Interviewer: An arginine sits right beside a glutamate on a loop of this target, small ribosomal subunit protein uS17c from Cyanidium caldarium. The binder facing it is an antibody Fv.

Target: MSAKEIIGIVITKSLDKTAIVKTQSKSSHERYVKIIKKVKKYTVHDRENISRVGDKVIILQTRPLSKTKRWVIKSIL

Starting design: VH: EVQLVESGGGLVQPGGSLRLSCAASGYTFTDYILHWVRQAPGKGLEWVGYNYAGYDYSNYNEKFKGRFTISSDKSKNTAYLQMNSLRAEDTAVYYCSRDRINRGFPYWGQGTLVTVSS VL: DIQMTQSPSSLSASVGDRVTITCRASQAIDRLLAWYQQKPGKAPKLLIYSASTLQTGVPSRFSGSGSGTDFTLTISSLQPEDFATYYCQESFDSSYTFGQGTKVEIK

Here is the predicted structure of the unmutated complex.
């Protein structure tokens, strides 16, 4: 999974074709195992309105030139 | 109805350059990813890369980075594949294709042939 | 990068035969796999997406199964128009990798 694709869970669908996706990222130190969980939320465009709350999704980041809906649903897992 | 029409193929010498076009119609061009796929004679399908016109964003098969550039012109509903430093192994039919989320590539153009020979 | 390996590379079969083609991914791709049919001189045609869902207009003799790493395309009773080359493709990773293809020939 490239740095421009993230896995997350759809937590809200508040507008037509808009989803809020909560992501979970992990980082670890090479010399010992310590997982630091970071939670971020993204406003994501769901062009085909196919996602549902609770879905695990892959979201794609496009180059952000403005702020809203710069992530899109790539796949539903 | 979704239609994709490739053009710009032809005969080119090794080391040359060529720009392919994919004219798209029947859908909102900026809402979908448009892929380039090639097929050498008698060989399998090979994904080249894509353009997401609504975000001015392109991504590439690592094999082609540095030689191939993918772009689009939203005012013309057209995607481009610029190929530089062409070699004989780049001889192929080049297709453009549009995906759907979770639904593969249901829309393909007819392809355009690029022949690289001395 | 995800590698997609099809098996077999080619096969010979008669009309009416049951044909099975497999595709193996080098890592788990969930169900994000598609199958395509291609005849000489034509663009590929989507047959199956999401591993097992039949594309509109595709005959019911085609079916797909699998998830994770191992996937199968089955033609339950081969017809004359089914002699073609078949490709699998993953869409889990940004590489959109095709398998190398399986040519189905008349015996």
């Amino acid at each position: 999974m490239s740095a421009k694709e993230i896995i997350g869970i759809v937590i809200t669908k508040s507008l037509d074709k808009t989803a809020i996706v909560k992501t979970q990222s992990k980082s670890s130190h090479e010399r010992y195992v310590k997982i630091i969980k970071k939670v971020k939320k993204y406003t994501v465009h769901d062009r085909e309105n196919i996602s549902r709350v609770g879905d695990k999704v892959i979201i794609l980041q496009t180059r952000p030139l403005s702020k809203t809906k710069r992530w899109v649903i790539k796949s539903i897992l | 109805e979704v239609q994709l029409v490739e053009s710009g193929g032809g005969l080119v010498q090794p080391g040359g350059s060529l720009r392919l076009s994919c004219a798209a119609s029947g859908y909102t061009f900026t809402d979908y990813i448009l892929h380039w796929v090639r097929q050498a004679p008698g060989k399998g399908l090979e994904w080249v890369g894509y353009n997401y016109a609504g975000y001015d964003y392109s991504n590439y098969n690592e094999k082609f980075k540095g030689r191939f550039t993918i772009s689009s012109d939203k005012s013309k509903n057209t995607a481009y594949l610029q190929m530089n430093s062409l070699r004989a192994e780049d001889t192929a039919v080049y297709y453009c294709s549009r995906d759907r989320i979770n639904r593969g590539f249901p829309y393909w153009g007819q392809g355009t042939l690029v022949t690289v020979s001395s | 990068d995800i590698q997609m390996t099809q098996s077999p590379s080619s096969l010979s079969a008669s009309v009416g035969d049951r044909v099975t083609i497999t595709c193996r991914a080098s890592q788990a791709i969930d169900r994000l796999l598609a199958w395509y049919q291609q005849k000489p001189g034509k663009a590929p045609k989507l047959l199956i997406y999401s591993a097992s869902t039949l594309q509109t207009g595709v005959p019911s003799r085609f079916s797909g199964s699998g998830s994770g790493t191992d996937f199968t395309l089955t033609i339950s009773s081969l017809q004359p128009e089914d002699f073609a080359t078949y490709y699998c493709q993953e869409s889990f990773d940004s590489s959109y990798t095709f398998g190398q293809g399986t040519k189905v020939e008349i015996k």

How should I read the trials?

Designer: The structures are modeled, so every effect on binding is a prediction, not a measurement. H: and L: mark the binder's heavy and light chains, each numbered sequentially, and target residues have no prefix. Each trial starts from the best design so far and is compared with it.

Interviewer: Trial 1 combines H:I101Y, L:S91E and L:S94T. H:I101, in CDR-H3, rests against E48, I50 and I73 and makes a backbone hydrogen bond to E48. In CDR-L3, L:S91 makes one to K74, while L:S94 hydrogen-bonds to E5. Does the binder stick better?

Designer: No, predicted binding is worse. No reliable pose emerges, and no single replacement can be blamed, though tyrosine may crowd the isoleucine's space.

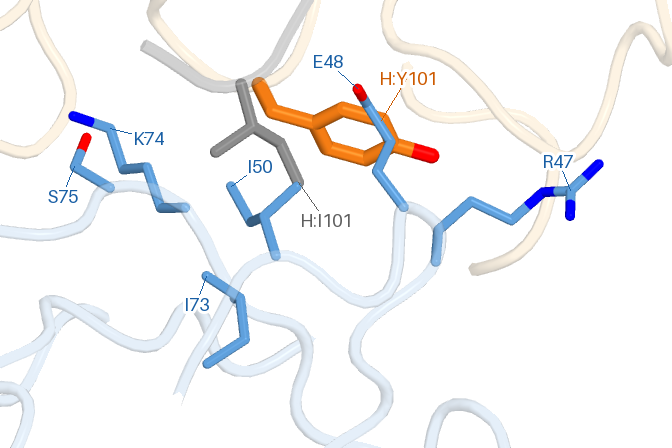
H:I101Y is overlaid on the earlier pose near E48, I50 and I73, with the old side chain gray, the new one orange and target residues blue. These views use one predicted model apiece and draw its polar contacts as dashes; only those that persist from model to model count as bonds in the text.

Interviewer: Trial 2 makes H:Y32F, H:Y55F and L:Y96R. H:Y32 in CDR-H1 grazes R47 and E48, H:Y55 in CDR-H2 lies against T62, R70 and V72, and L:Y96 in CDR-L3 leans on K74. What happens to affinity?

Designer: It is predicted to fall, and the pose is uncertain. Arginine could repel K74, but the lost hydroxyls may matter too.

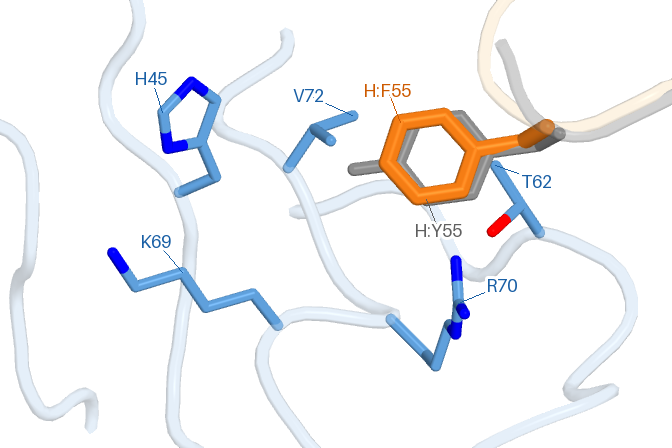
H:Y55F is overlaid on the earlier pose near T62, R70 and V72.

Interviewer: Trial 3 is H:I101N alone, at the contact with E48, I50 and I73. Does it compromise binding?

Designer: Yes, binding is expected to suffer. The new contacts are unresolved, but a polar amide probably makes a poor substitute for hydrocarbon against the target's isoleucines.

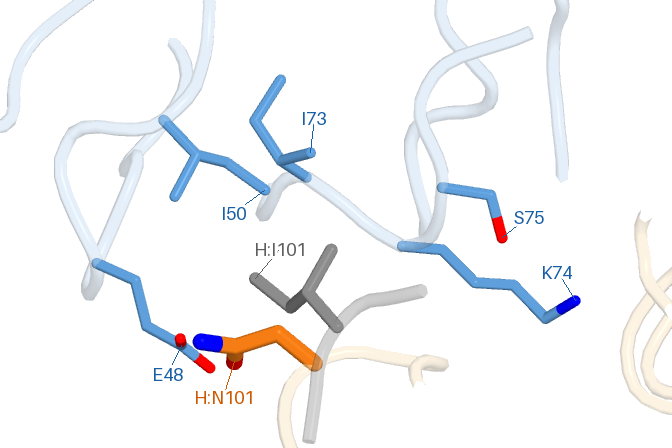
H:I101N is overlaid on the earlier pose near E48, I50 and I73.

Interviewer: Trial 4, L:Y96D, swaps the ring beside K74 for an acid. Stronger binder, weaker binder or no change?

Designer: A weaker binder is predicted, with no dependable pose. Aspartate might seem a natural partner for lysine, but it may be too short to pair well and costly to strip of water.

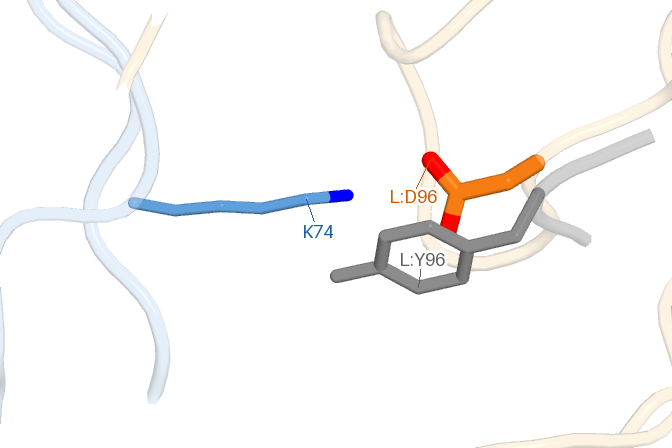
L:Y96D is shown with K74.

Interviewer: Trial 5 is L:D30Y, in CDR-L1, where the aspartate touches L77. True or false: this favors binding.

Designer: True, as modeled, and it carries forward. Tyrosine keeps the L77 contact and adds a hydrogen bond to K56, although H:Y52 loosens from V72. A ring plausibly suits the nonpolar leucine better than a carboxylate does.

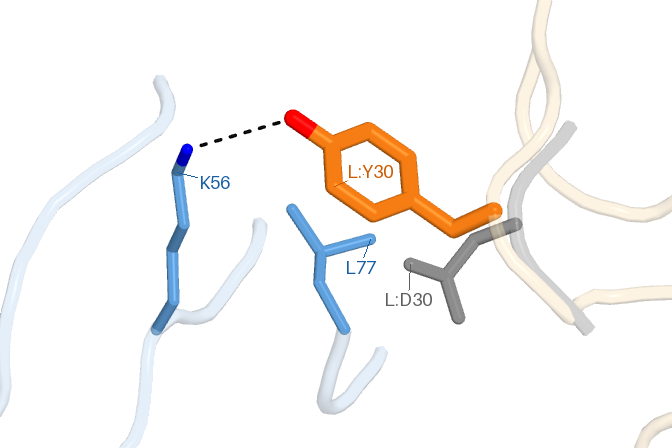
L:D30Y is shown with K56 and L77.

Interviewer: Trial 6 brings H:D31N, H:Y50L and H:G54N. H:D31 in CDR-H1 has a backbone hydrogen bond to R47. In CDR-H2, H:Y50 brushes L60 and H:G54 brushes L65. Does binding improve?

Designer: No, predicted binding stays roughly where it is, so these are not kept. H:N31 only skims R47 and the other two make no lasting contact. H:I33 now rests on R47 and H:Y52 on V72, perhaps compensating.

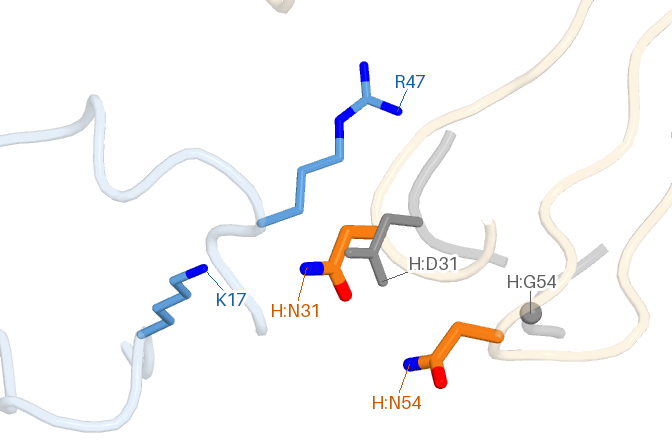
H:D31N and H:G54N are shown with K17 and R47.

Interviewer: Trial 7 has H:D31W, H:R100L, H:I101F and L:D93N. H:D31 bonds to R47, H:R100 in CDR-H3 forms a salt bridge with E48, H:I101 now touches R47, E48 and I50, and L:D93 in CDR-L3 sits near the like-charged E5. What does this do to affinity?

Designer: It lowers predicted affinity sharply, leaving no trustworthy pose. Added bulk and the loss of a polar partner for E48 are both possible causes.

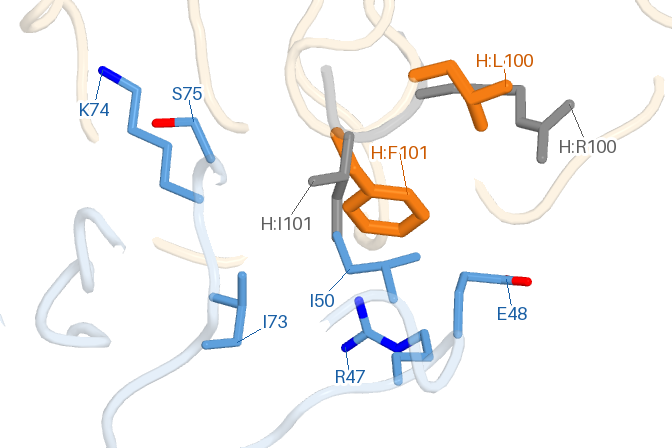
H:I101F and H:R100L are shown with R47, E48 and I50.

Interviewer: Trial 8 joins H:G54N, L:L32P and L:D93Y. The glycine grazes L65, the CDR-L1 leucine lies against S75 and L77, and the aspartate neighbors E5. Is binding compromised?

Designer: Yes, severely, in the prediction, and the pose is unresolved. Proline could distort CDR-L1 and remove its packing, but that replacement is not isolated.

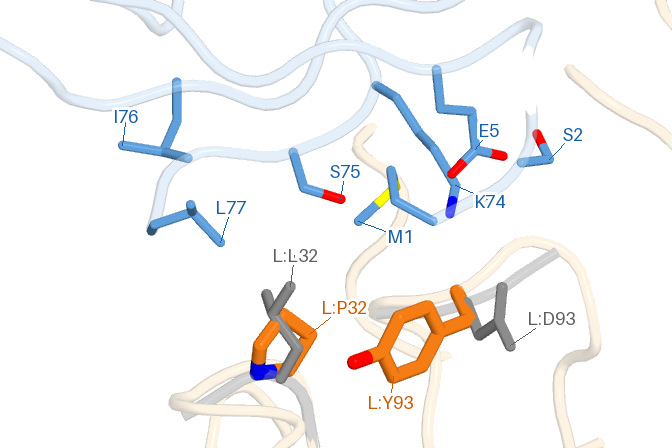
L:L32P and L:D93Y are overlaid on the earlier pose near E5, S75 and L77.

Interviewer: Trial 9 is L:Y96W, where the tyrosine now only brushes K74. Stronger, weaker or unchanged?

Designer: Much weaker, as computed, with no convincing pose. So light a contact does not explain the drop. The larger ring may not fit where the heavy and light chains meet.

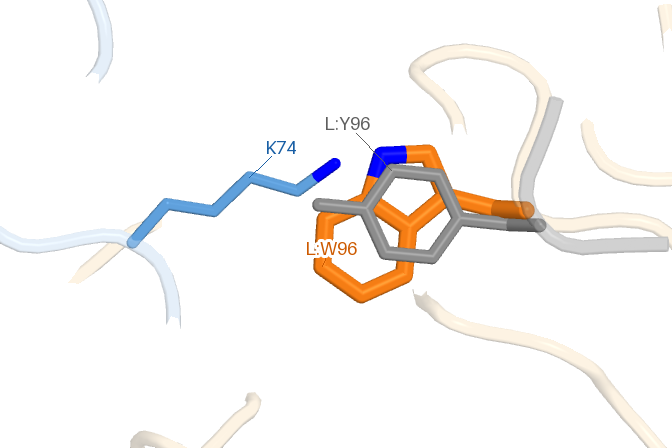
L:Y96W is shown with K74.

Interviewer: Trial 10 is H:D31Q, at the backbone hydrogen bond to R47. True or false: binding benefits.

Designer: False; predicted binding is about the same, and aspartate stays. Glutamine touches R47 only lightly, suggesting that this position contributes little here.

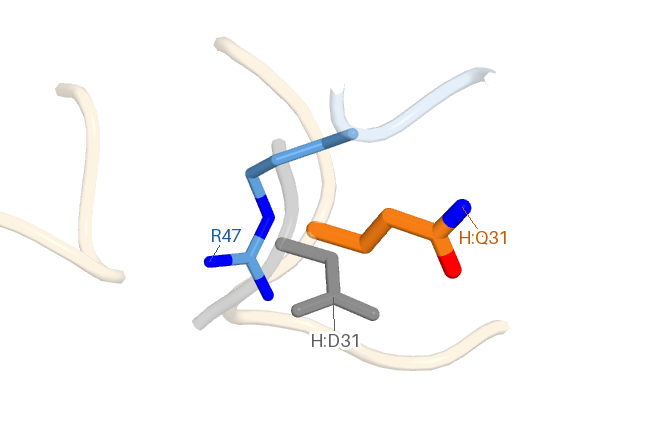
H:D31Q is shown with R47.

Interviewer: Trial 11 makes H:Y55W, H:I101L, L:Y30K and L:L32M. H:Y55 meets T62, R70 and V72; H:I101 meets R47, E48 and I50; L:Y30 meets K56 and L77; and L:L32 meets S75 and L77. Does the binder hold on better?

Designer: No, predicted binding is far worse, and the contacts cannot be placed reliably. Several packing surfaces change shape together, and the new lysine may repel K56.

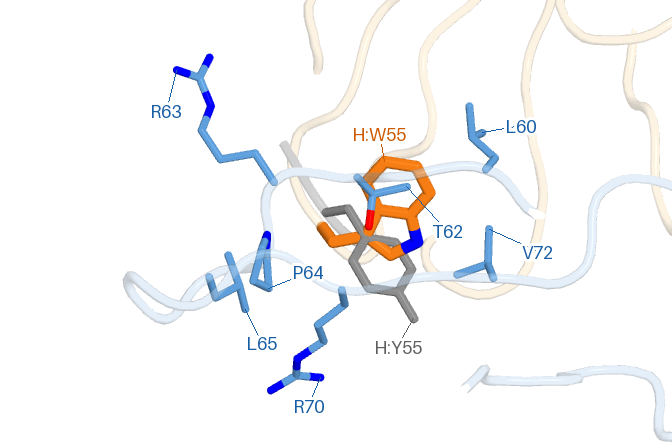
H:Y55W is overlaid on the earlier pose near T62, R70 and V72.

Interviewer: Trial 12 is H:Y55V alone, replacing that ring against T62, R70 and V72. What is the effect on affinity?

Designer: Modeled affinity drops. Valine keeps only T62, so the position seems to need more reach than a short, branched side chain offers.

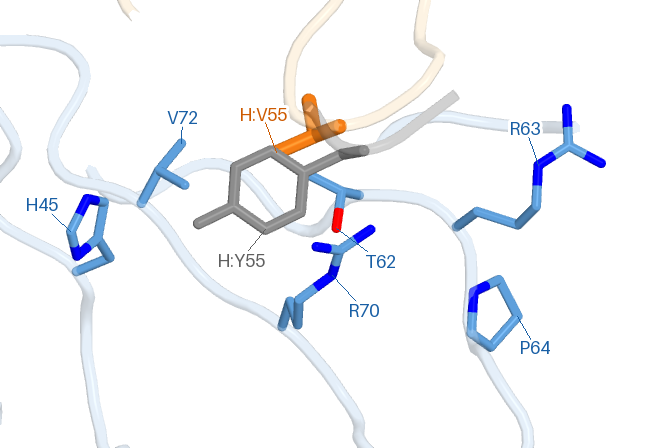
H:Y55V is shown with T62, R70 and V72.

Interviewer: Trial 13 combines H:Y32R, H:I101W, L:S91E and L:S94N. The tyrosine skims R47 and E48, the isoleucine rests on those and I50, and the serines bond to K74 and E5 respectively. Does this hurt binding?

Designer: Yes, the predicted loss is large, with no credible pose. Tryptophan may be too bulky and arginine may repel R47, but their effects cannot be separated from the serine replacements.

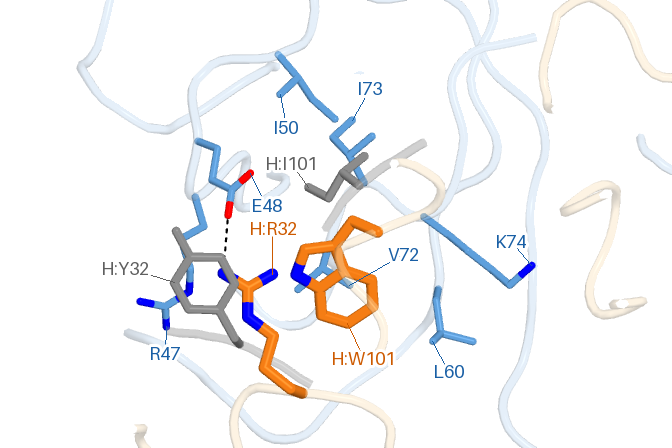
H:I101W and H:Y32R are shown with R47, E48 and I50.

Interviewer: Trial 14 makes H:Y32H, H:Y52D, H:Y57M and L:D93S. H:Y32 grazes R47 and E48. In CDR-H2, H:Y52 grazes R47 and V72, while H:Y57 lies on K4 and T62. L:D93 is near E5. Which bin: stronger, weaker or no change?

Designer: Stronger, by prediction, and all four carry forward. H:D52 forms a salt bridge with R47, H:M57 settles against L60 and T62, L:S93 makes a backbone hydrogen bond to K74, and H:H32 brushes E48. R47 also gains a backbone bond from H:T30 and packing from H:Y55, which hydrogen-bonds to H45. L:F92 loses M1, and L:S94 loses E5. Better charge matching at R47 and E5 is a likely reason, though no replacement earns the credit alone.

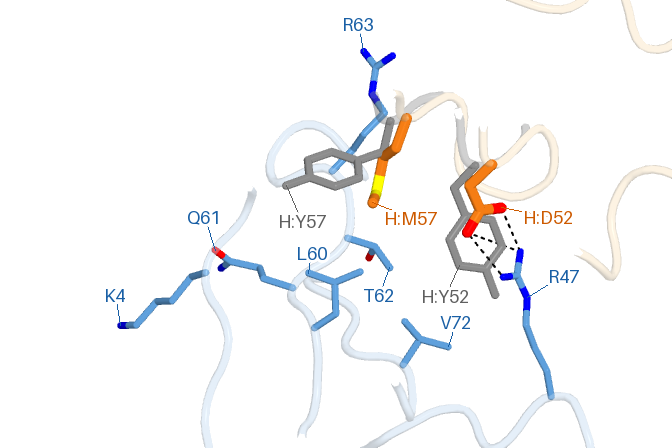
H:Y57M and H:Y52D are shown with R47, L60 and T62.

Interviewer: Trial 15 has H:D52T, H:N59Q and L:F92M. H:D52 pairs with R47, and H:N59 in CDR-H2 just reaches M1. L:F92 in CDR-L3 covers I58 and L77, with a backbone bond to K74. True or false: these favor binding.

Designer: False; they are expected to disfavor it. Threonine loses the salt bridge, methionine keeps the packing but not the K74 bond, and glutamine skims S2 and A3. H:M57 picks up A3, while H:Y55 loses its H45 bond. The missing polar contacts probably outweigh the gains.

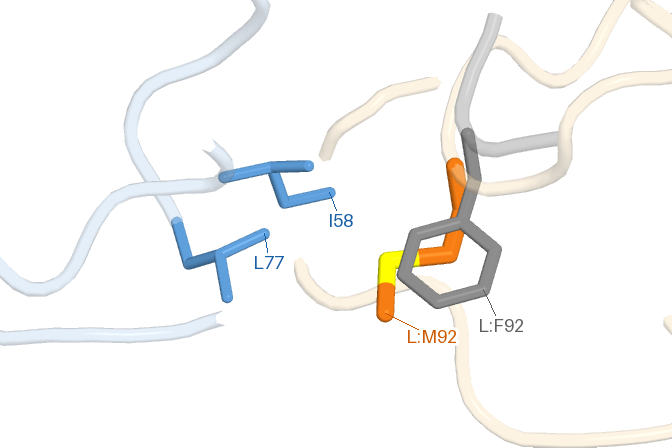
L:F92M is shown with I58 and L77.

Interviewer: Trial 16 joins H:H32Y, H:R100Q and L:L32F. The histidine brushes E48, the arginine pairs with it, and the leucine rests on S75 and L77. Does binding get better?

Designer: No, computed binding is much worse, and no firm pose results. Phenylalanine may crowd the end of the target chain, though the changes beside E48 could contribute.

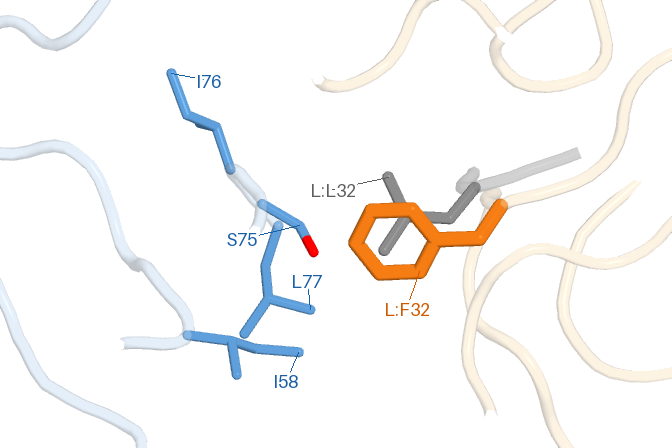
L:L32F is shown with S75, I76 and L77.

Interviewer: Trial 17 makes H:I33A, H:R100S and L:Q55Y. H:I33 in CDR-H1 grazes R47, H:R100 has the E48 salt bridge, and L:Q55 in CDR-L2 has no consistent target contact. Where does affinity go?

Designer: Predicted affinity rises, and all three are kept. Serine hydrogen-bonds to E48, alanine still grazes R47, and L:Y55 makes no stable contact. H:Y55 now lies against H45 and shifts its hydrogen bond to R47, while H:D56 loses a backbone bond to R63. Smaller side chains may let the loops settle better, but the individual contributions are unknown.

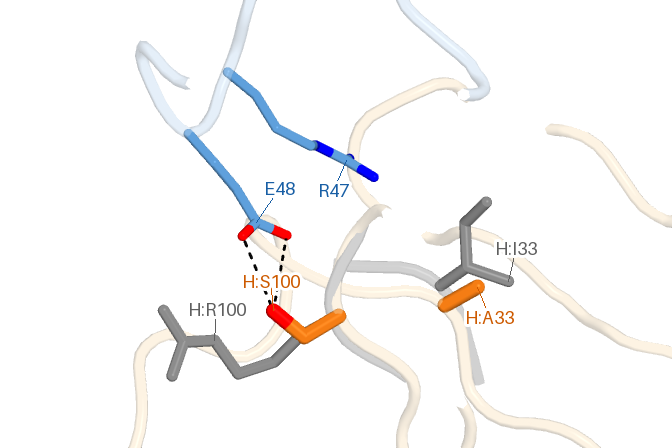
H:R100S and H:I33A are shown with R47 and E48.

Interviewer: Trial 18 is L:Y96L, at the glancing contact with K74. Does it compromise binding?

Designer: No, it roughly matches the best design so far in predicted binding, and tyrosine stays. Leucine has no persistent target contact, and L:S93 loses its K74 bond. Since aspartate and tryptophan fare badly in earlier designs, this position may need an uncharged side chain of moderate size more than it needs K74.

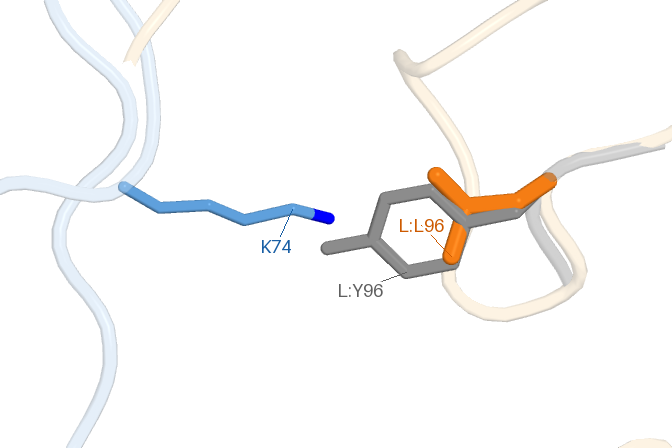
L:Y96L is shown with K74.

Interviewer: Which design comes out best overall?

Designer: The one from trial 17, carrying H:Y32H, H:I33A, H:Y52D, H:Y57M, H:R100S, L:D30Y, L:Q55Y and L:D93S. Its predicted binding is far better than the starting design's, with moderate confidence in the modeled interface.

Final design: VH: EVQLVESGGGLVQPGGSLRLSCAASGYTFTDHALHWVRQAPGKGLEWVGYNDAGYDMSNYNEKFKGRFTISSDKSKNTAYLQMNSLRAEDTAVYYCSRDSINRGFPYWGQGTLVTVSS VL: DIQMTQSPSSLSASVGDRVTITCRASQAIYRLLAWYQQKPGKAPKLLIYSASTLYTGVPSRFSGSGSGTDFTLTISSLQPEDFATYYCQESFSSSYTFGQGTKVEIK

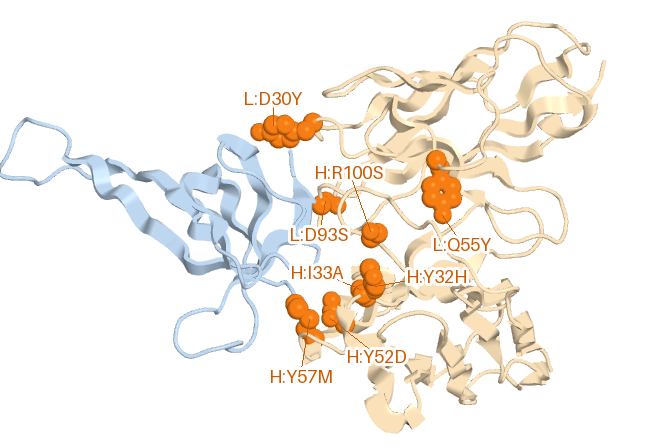
The whole final complex shows the target in pale blue, the binder in pale orange and side chains that differ from the start as orange spheres.

Interviewer: What does this target want from a binder?

Designer: The predictions favor polar partners for R47 and E48, flanked by nonpolar packing. R47 takes an acid at H:52, backbone bonds from H:T30 and H:D31, and a hydrogen bond from H:Y55, whose ring also reaches H45, T62, L65 and V72. Nearby, flexible H:M57 covers L60 and T62. E48 accepts a small hydrogen-bonding serine at H:100, so its salt bridge appears dispensable. Isoleucine is favored at H:101, against I50: every variant replacing it fares worse, though only asparagine is tried alone.

At the target's end, H:N102 bonds to the backbone of I76, and L:F92 and L:S93 make backbone bonds to K74. L77 is surrounded by the rings of L:Y30 and L:F92 and by aliphatic L:L32. L:D30Y is the only improvement traced to a single replacement, and its L77 contact persists in the final model while its K56 bond does not.

The predictions argue against a polar amide at H:101, a short side chain at H:55, and an acid or oversized ring at L:96. Less directly, they also discourage aromatic bulk at H:101 and replacing L:L32.